# Side-chain chemistry of a minibinder against pyrrolidone-carboxylate peptidase

A surface of strands and loops that mixes exposed hydrophobic side chains with arginines and free backbone groups poses a chemical problem: a binder has to cover the nonpolar patches without stranding the polar groups beside them. Here a 74-residue helical minibinder faces such a site on pyrrolidone-carboxylate peptidase from Bacillus amyloliquefaciens.

Target sequence: MEKKVLLTGFDPFGGETVNPSWEAVKRLNGAAEGPASIVSEQVPTVFYKSLAVLREAIKKHQPDIIICVGQAGGRMQITPERVAINLNEARIPDNEGNQPVGEDISQGGPAAYWTGLPIKRIVEEIKKEGIPAAVSYTAGTFVCNHLFYGLMDEISRHHPHIRGGFIHIPYIPEQTLQKSAPSLSLDHITKALKIAAVTAAVHEDDIETGGGELH

Starting binder: GDEDAADADEDDDDIKYLFVTNDEDISEMRILERFAQKNKAKTSDPKELRELNKLERMAKKVLEHAREQAEARQ

Here is the predicted structure of the unmutated complex.
Amino acid sequence: MEKKVLLTGFDPFGGETVNPSWEAVKRLNGAAEGPASIVSEQVPTVFYKSLAVLREAIKKHQPDIIICVGQAGGRMQITPERVAINLNEARIPDNEGNQPVGEDISQGGPAAYWTGLPIKRIVEEIKKEGIPAAVSYTAGTFVCNHLFYGLMDEISRHHPHIRGGFIHIPYIPEQTLQKSAPSLSLDHITKALKIAAVTAAVHEDDIETGGGELH
Amino acid sequence: GDEDAADADEDDDDIKYLFVTNDEDISEMRILERFAQKNKAKTSDPKELRELNKLERMAKKVLEHAREQAEARQ
């Protein structure tokens, strides 16, 4: 059964002219592989607005699966995130000057949400293609975690059938020409994100049919 | 995935899949540990306490693994 997968990437931040999370998911817009049919949207690197734009994308596309993608410079691997925490703790301002500190993302909401993606399977499938990947327990406390927590809160409240999560990606080589930092090619990042989308789509099908052995 | 399972994946697979090698990620893991500790002090809900204990335990494991890896490189 076909699954619509919404991928999101962020606009440029911190004086950068590109954000690889958008550049990679943009390449996948309209792609289809196996049960996965991919649509892509850009979100602003702005507290609150990123989530508002995500809500509009959910309404527009009516996806079955949502994977938000952001950059975590300094990492060596593609890192699906296991957990989002209910905290905005910005050490620097976002693209519109917001810098929340000690702020609950959802007042009265749970302290954390666990990913809805099959992240261990995603890591294994990416590694089979020779691309480094690992599970991460910290999405940070900046706009990326804000969007991840907000996504899971939105799913929990309004779309309990949607499975969602967040993946952080490293720098691309273009971003490391003047700094000593690890990077992965945009081609490998794009391939890894496609694998993540396909794996999430296949895993949902397998759980529905093979999970209980009820058929 | 059963929600009430402290499933076998937690102990065997999580360490194999966690990779924290840079100062920024280590700093964020310390924030996670403190966040978990602070929220444990504010709640009596058994389900929430169980989730926060899991977060704190995982943060401590990841930080210890990172320390061990840093020592092994020296």
């Amino acid at each position: 059964m076909e699954k619509k997968v919404l991928l999101t990437g962020f606009d440029p931040f911190g004086g950068e002219t590109v954000n690889p999370s958008w550049e990679a998911v943009k390449r996948l817009n309209g792609a289809a592989e196996g049960p996965a049919s991919i649509v892509s949207e850009q979100v602003p690197t702005v507290f609150y607005k990123s989530l508002a734009v995500l809500r509009e994308a959910i309404k527009k596309h009516q996806p079955d699966i949502i994977i938000c993608v952001g950059q975590a410079g300094g990492r060596m691997q593609i890192t699906p995130e296991r957990v989002a925490i209910n905290l905005n703790e910005a050490r620097i301002p976002d693209n519109e000057g917001n810098q929340p500190v000690g702020e609950d993302i959802s007042q009265g909401g749970p302290a954390a949400y666990w990913t809805g993606l099959p992240i261990k399977r995603i890591v294994e499938e990416i590694k089979k293609e020779g691309i480094p990947a690992a599970v991460s327990y910290t999405a940070g406390t900046f706009v990326c975690n804000h969007l991840f927590y907000g996504l899971m809160d939105e799913i929990s409240r309004h779309h309990p059938h949607i499975r969602g999560g967040f993946i952080h990606i490293p720098y691309i080589p273009e971003q490391t020409l003047q700094k000593s930092a690890p990077s992965l090619s945009l081609d490998h990042i794009t391939k890894a994100l496609k694998i993540a989308a396909v794996t999430a789509a296949v895993h949902e099908d397998d759980i529905e049919t093979g999970g209980g052995e009820l058929h | 995935g059963d929600e009430d399972a402290a499933d076998a994946d937690e102990d065997d697979d999580d360490i194999k899949y966690l990779f924290v090698t840079n100062d920024e990620d280590i700093s964020e893991m310390r924030i996670l540990e403190r966040f978990a500790q602070k929220n444990k002090a504010k709640t009596s809900d058994p389900k929430e306490l169980r989730e926060l204990n899991k977060l704190e335990r995982m943060a401590k494991k990841v930080l210890e693994h990172a320390r061990e890896q840093a020592e092994a490189r020296q």

All structures and binding effects are computed estimates that only experiment could confirm. Each step applies mutations to the parent, the best binder so far.

## Step 1

F to Q at position 19 with E to Y at position 28 is predicted to impair binding severely. Binder loop residue Q19 trades packing on target M76 and Q77 for hydrogen bonds to target V135, S136 and T138. In helix 2, Y28 loses the salt bridge to target R91, and binder D25 releases target R75. Neither mutation can be blamed alone.

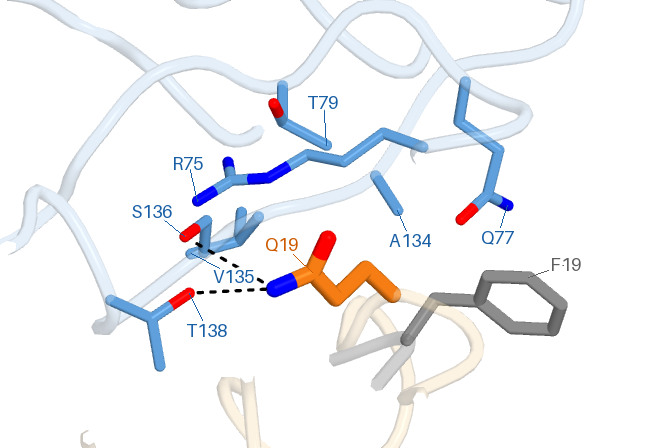
F to Q at position 19 near target R75, Q77, S136 and T138, with the old side chain gray, the new orange and the target blue. Dashes in these pictures mark polar contacts in a single prediction; the text goes by what most predictions agree on, which may be fewer bonds.

## Step 2

Predicted binding after D to N at position 14 and Y to Q at position 17 is stronger, and this variant becomes the parent. In helix 1, position 14 gives up salt bridges to target R82 and K120. Position 17 stops packing around target V123 and hydrogen-bonds to target K127 and, through backbone, Q77. The binder shifts, bringing its I15 onto target Y137. Better seating may outweigh the lost charge pairs.

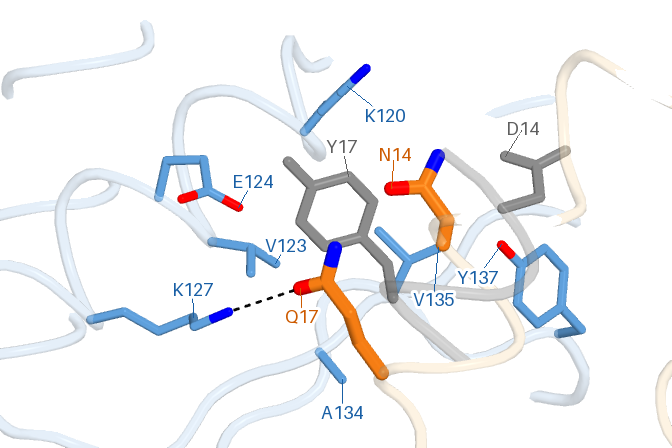
Y to Q at position 17 and D to N at position 14 near target K120, K127 and Y137.

## Step 3

With E to W at position 24 and M to I at position 29, modelled binding is likely on par with the parent. In helix 2, W24 lies against target R91, while I29 keeps target T138 but loses Y137. Gain and loss may cancel.

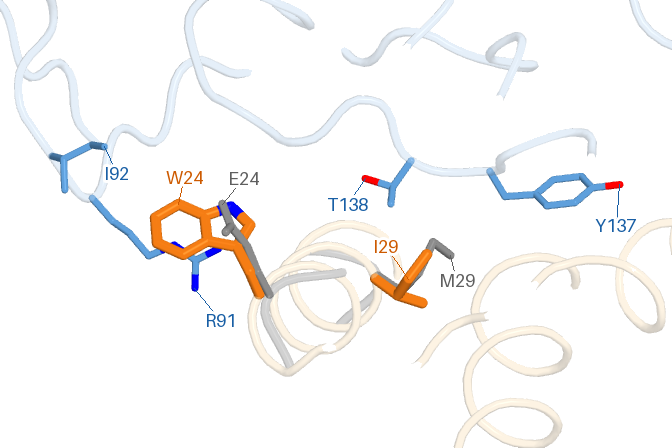
M to I at position 29 and E to W at position 24 near target R91, Y137 and T138.

## Step 4

Taken together, A to D at position 8, S to A at position 27 and E to F at position 28 are predicted to disfavor binding. The first two positions have little or no target contact. Binder F28 still covers target T138 and G140, but its ring cannot replace the carboxylate's bonds to target R91 and T141, making it the likeliest cause.

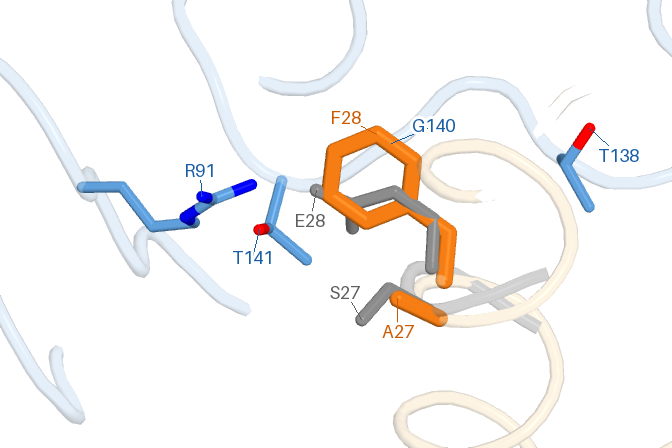
E to F at position 28 and S to A at position 27 near target R91 and T141.

## Step 5

L to Y at position 18 with M to L at position 29 appears to have no effect on computed binding. Binder Y18 extends the loop's packing to target T79, and binder L29 covers target Y137 and T138 as methionine does, so nonpolar coverage seems largely preserved.

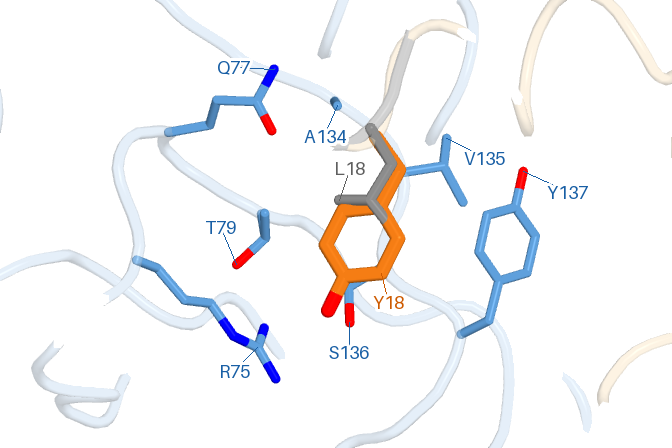
L to Y at position 18 near target T79, A134, S136 and Y137.

## Step 6

Predicted binding after L to F at position 18, E to W at position 28 and K to I at position 54 is far weaker. The binder cannot be placed reliably, so contacts offer no explanation. Steps 1 and 4 also put an aromatic ring at position 28, suggesting that bulk is poorly tolerated there.

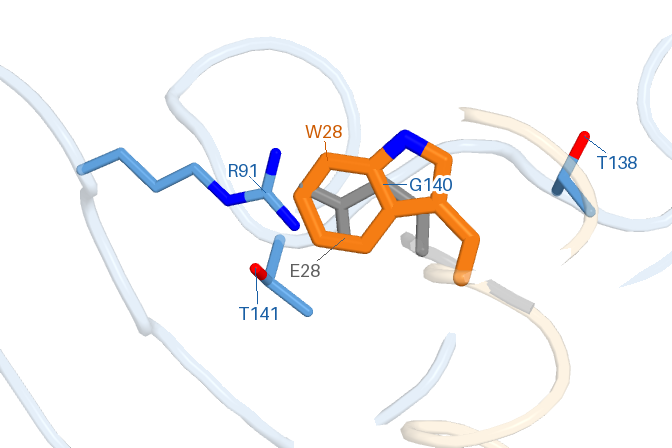
E to W at position 28 with target R91, T138, G140 and T141.

## Step 7

With M to Y at position 29 and E to T at position 51, the binder is predicted to be slightly tighter, and both mutations are carried forward. Binder Y29 keeps the packing on target Y137 and T138 and adds hydrogen bonds to their backbone. In helix 3, T51 packs against target W114 where glutamate makes a hydrogen bond. Either change may help.

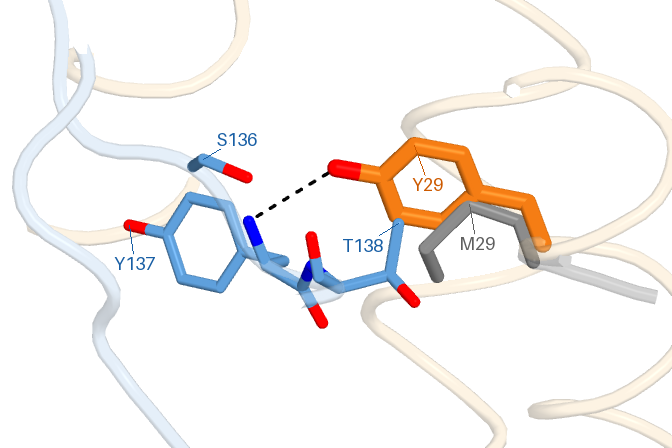
M to Y at position 29 near target S136, Y137 and T138.

## Step 8

As a set, D to A at position 9, L to M at position 18 and E to N at position 28 appear binding-neutral in the model. Position 9 has no lasting contact, and binder M18 moves from target A134 and S136 to Y137. Binder N28 hydrogen-bonds to target R91, so a small amide can apparently stand in for the acid.

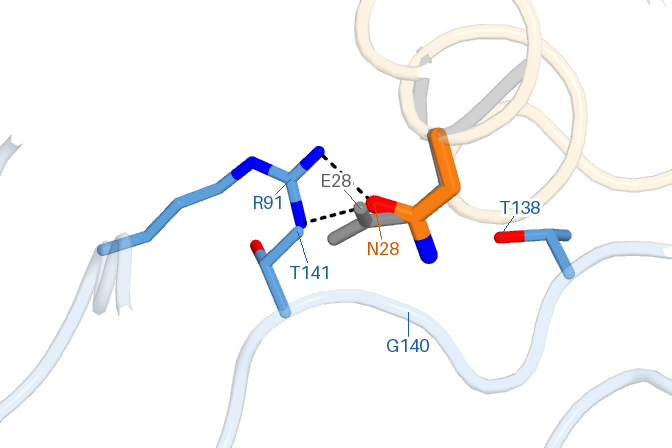
E to N at position 28 near target R91, T138 and G140.

## Step 9

Predicted binding after only L to M at position 18 and E to N at position 28 is about the same. Binder M18 again meets target Y137. Binder N28 rests on target T138 and G140 without bonding to R91, suggesting that fit matters more here than charge.

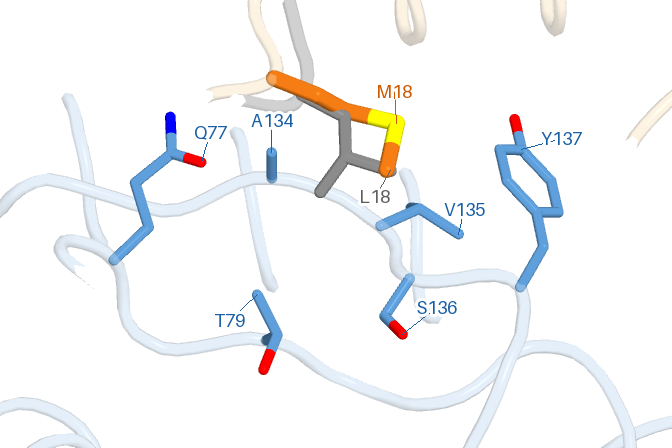
L to M at position 18 near target A134, S136 and Y137.

## Step 10

With I to R at position 31, E to R at position 48 and L to F at position 52, computed binding likely matches the parent. Binder R31 hydrogen-bonds to target T141, but binder E28 loses its bonds to that residue's backbone and to target R91, perhaps an even exchange. At target A111, binder R48 forfeits a backbone hydrogen bond while F52 maintains the packing.

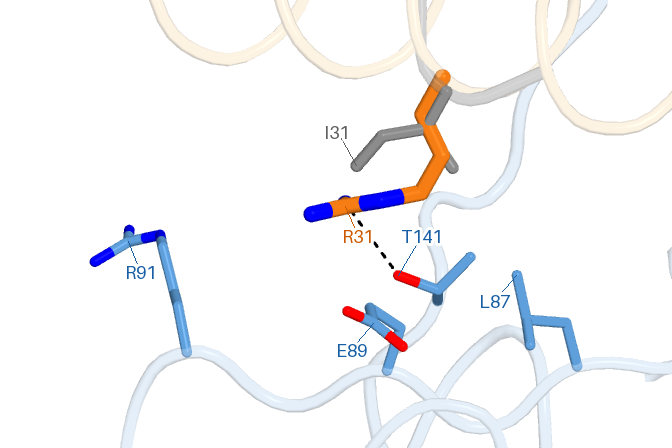
I to R at position 31 near target E89, R91 and T141.

## Step 11

Together, E to Q at position 24, Y to T at position 29 and T to M at position 51 probably disfavor modelled binding. Binder Q24 loses a salt bridge to target R91, and the short T29 loses target Y137 and only grazes T138. Wider packing by binder M51, now reaching target A112, seems not to compensate.

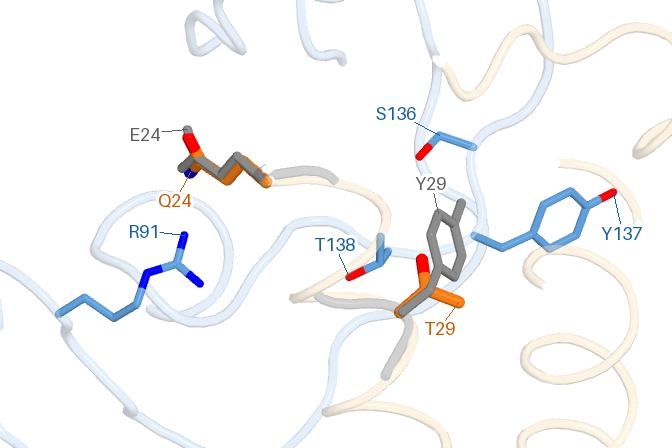
Y to T at position 29 and E to Q at position 24 near target R91, Y137 and T138.

## Step 12

Combining D to V at position 11, F to S at position 35 and V to L at position 62 is predicted to impair binding. Positions 11 and 62 still touch target Y137, though the former loses its hydrogen bond. Serine is too small to cover target I85, N86, L87 and A111 as binder F35 does, which is plausibly the main cost.

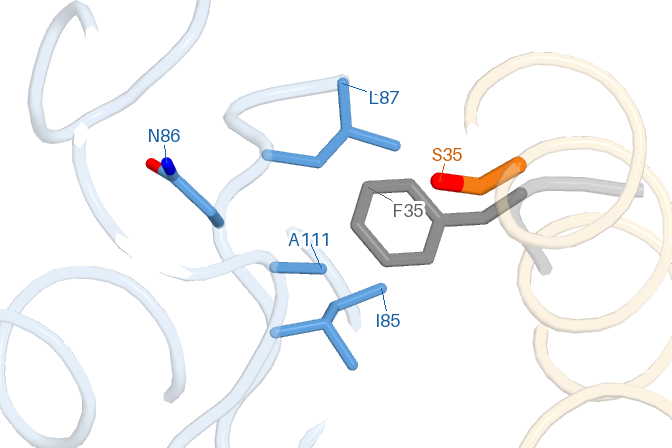
F to S at position 35 near target I85, N86, L87 and A111.

## Step 13

L to M at position 18 with Y to M at position 29 appears to leave computed binding unchanged. Both methionines contact target Y137. The hydrogen bonds from position 29 to the target backbone disappear, so they may matter less than its packing.

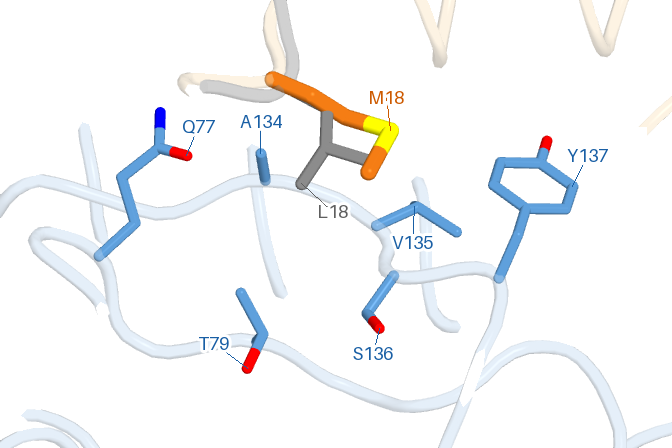
L to M at position 18 near target A134, S136 and Y137.

## Step 14

Predicted binding after F to V at position 19 and E to N at position 28 is much the same. Binder V19 retains the backbone hydrogen bond and packing with target Q77, which evidently need no ring. Binder N28 swaps the salt bridge with target R91 for a hydrogen bond.

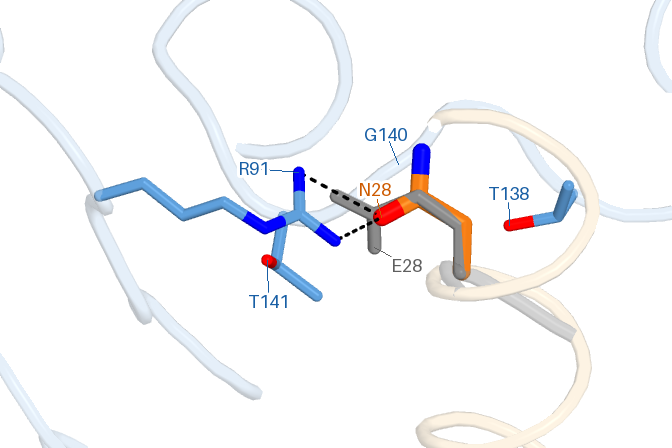
E to N at position 28 near target R91, G140 and T141.

## Step 15

With L to M at position 18, F to V at position 19 and E to D at position 28, expected affinity is level with the parent. Binder M18 meets target Y137, and binder V19 holds target Q77. The shorter acid still pairs with target R91 but misses T141, at no apparent net cost.

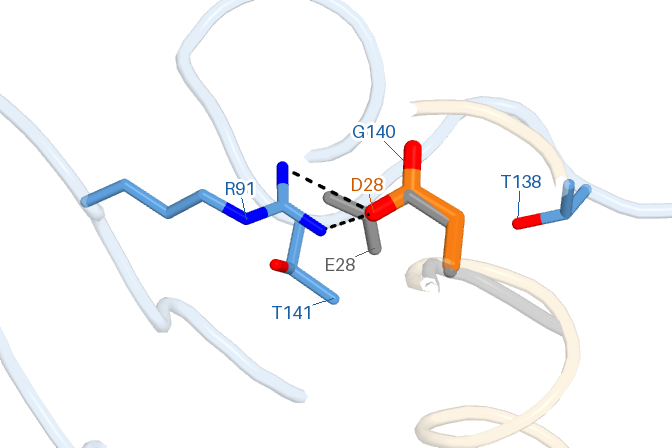
E to D at position 28 near target R91 and T141.

## Step 16

As a pair, T to N at position 21 and T to V at position 51 appear neutral for modelled binding. Binder loop residue N21 settles against target M76, while binder V51 only brushes target W114. These small changes may offset each other.

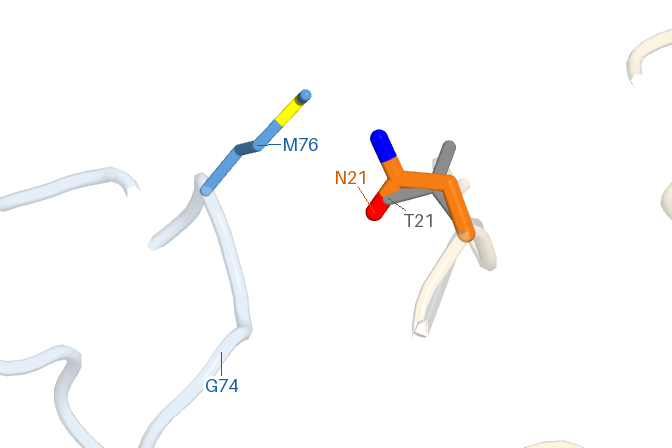
T to N at position 21 near target G74 and M76.

## Step 17

Combining F to V at position 19, N to K at position 39 and K to R at position 54 is predicted to improve binding slightly, and all three are kept. Binder K39, in helix 2, gains a salt bridge to target D104, and binder E10 gains one to target R82. Positions 19 and 54 keep their contacts, so the new charge pairs are a likely, though not isolated, cause.

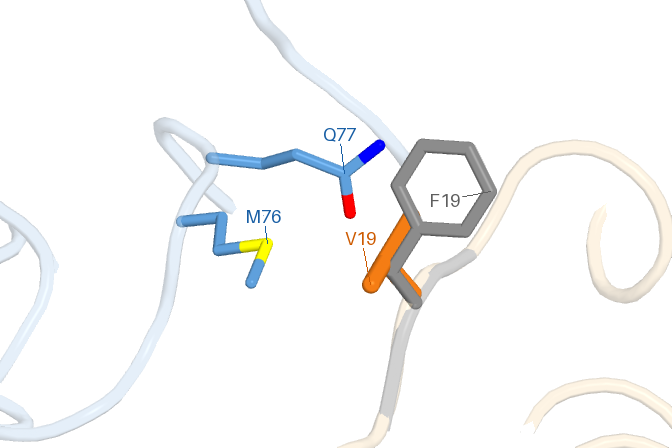
F to V at position 19 near target M76 and Q77.

## Step 18

Predicted binding after Y to L at position 29 and F to Y at position 35 is about the same. Binder Y35 keeps its packing and hydrogen-bonds to the backbone of target N86 and A111. Binder L29 retains only packing on target T138, and binder E28 loses its bridge to target R91, which may mask a gain.

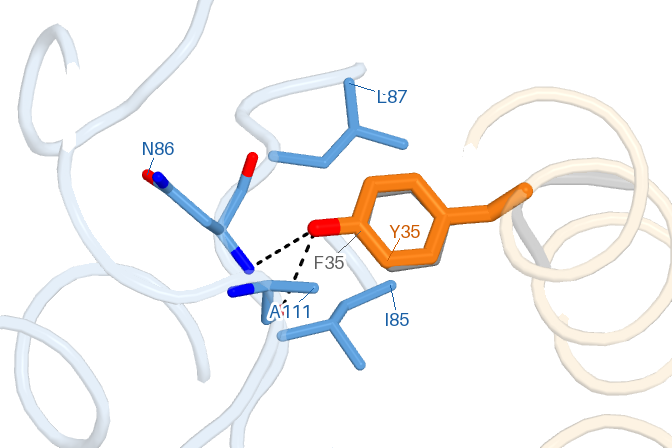
F to Y at position 35 near target I85, N86, L87 and A111.

## The best design

The step 17 variant ranks highest, with predicted binding far stronger than the start. It carries the mutations of steps 2, 7 and 17: binder N14, Q17, V19, Y29, K39, T51 and R54.

Final binder: GDEDAADADEDDDNIKQLVVTNDEDISEYRILERFAQKKKAKTSDPKELRTLNRLERMAKKVLEHAREQAEARQ

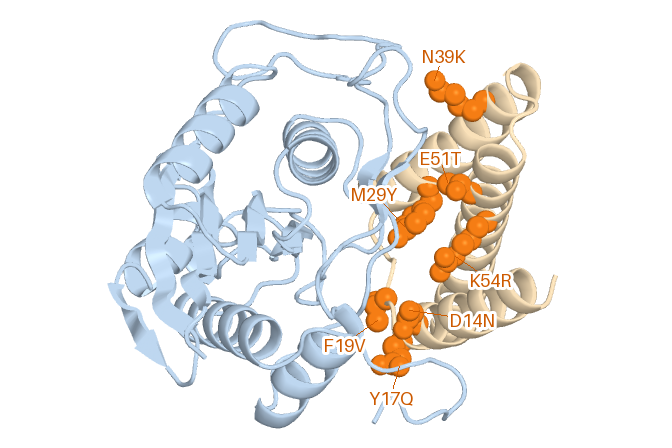
The final complex, with the target pale blue, the binder pale orange and side chains that differ from the start as orange spheres.

## What this target wants

The predictions favor nonpolar coverage bordered by polar contacts. An aromatic ring at binder position 35 suits the patch around target I85, L87 and A111. Position 29 takes tyrosine or a sizeable aliphatic residue beside target Y137 and T138. Binder L32, L55 and M58 add packing around target I85, V83 and W114, though they are never varied.

At the edges, the predictions prefer the amide pair N14 and Q17 in binder helix 1, and perhaps lysine at position 39 opposite target D104. Position 28 accepts glutamate, aspartate or asparagine near target R91, while positions 18 and 19 tolerate several hydrophobic shapes.

The models argue most consistently against aromatic rings at position 28. They also caution against serine at 35 and, less certainly, threonine at 29 and glutamine at 19, although each appears only alongside other mutations.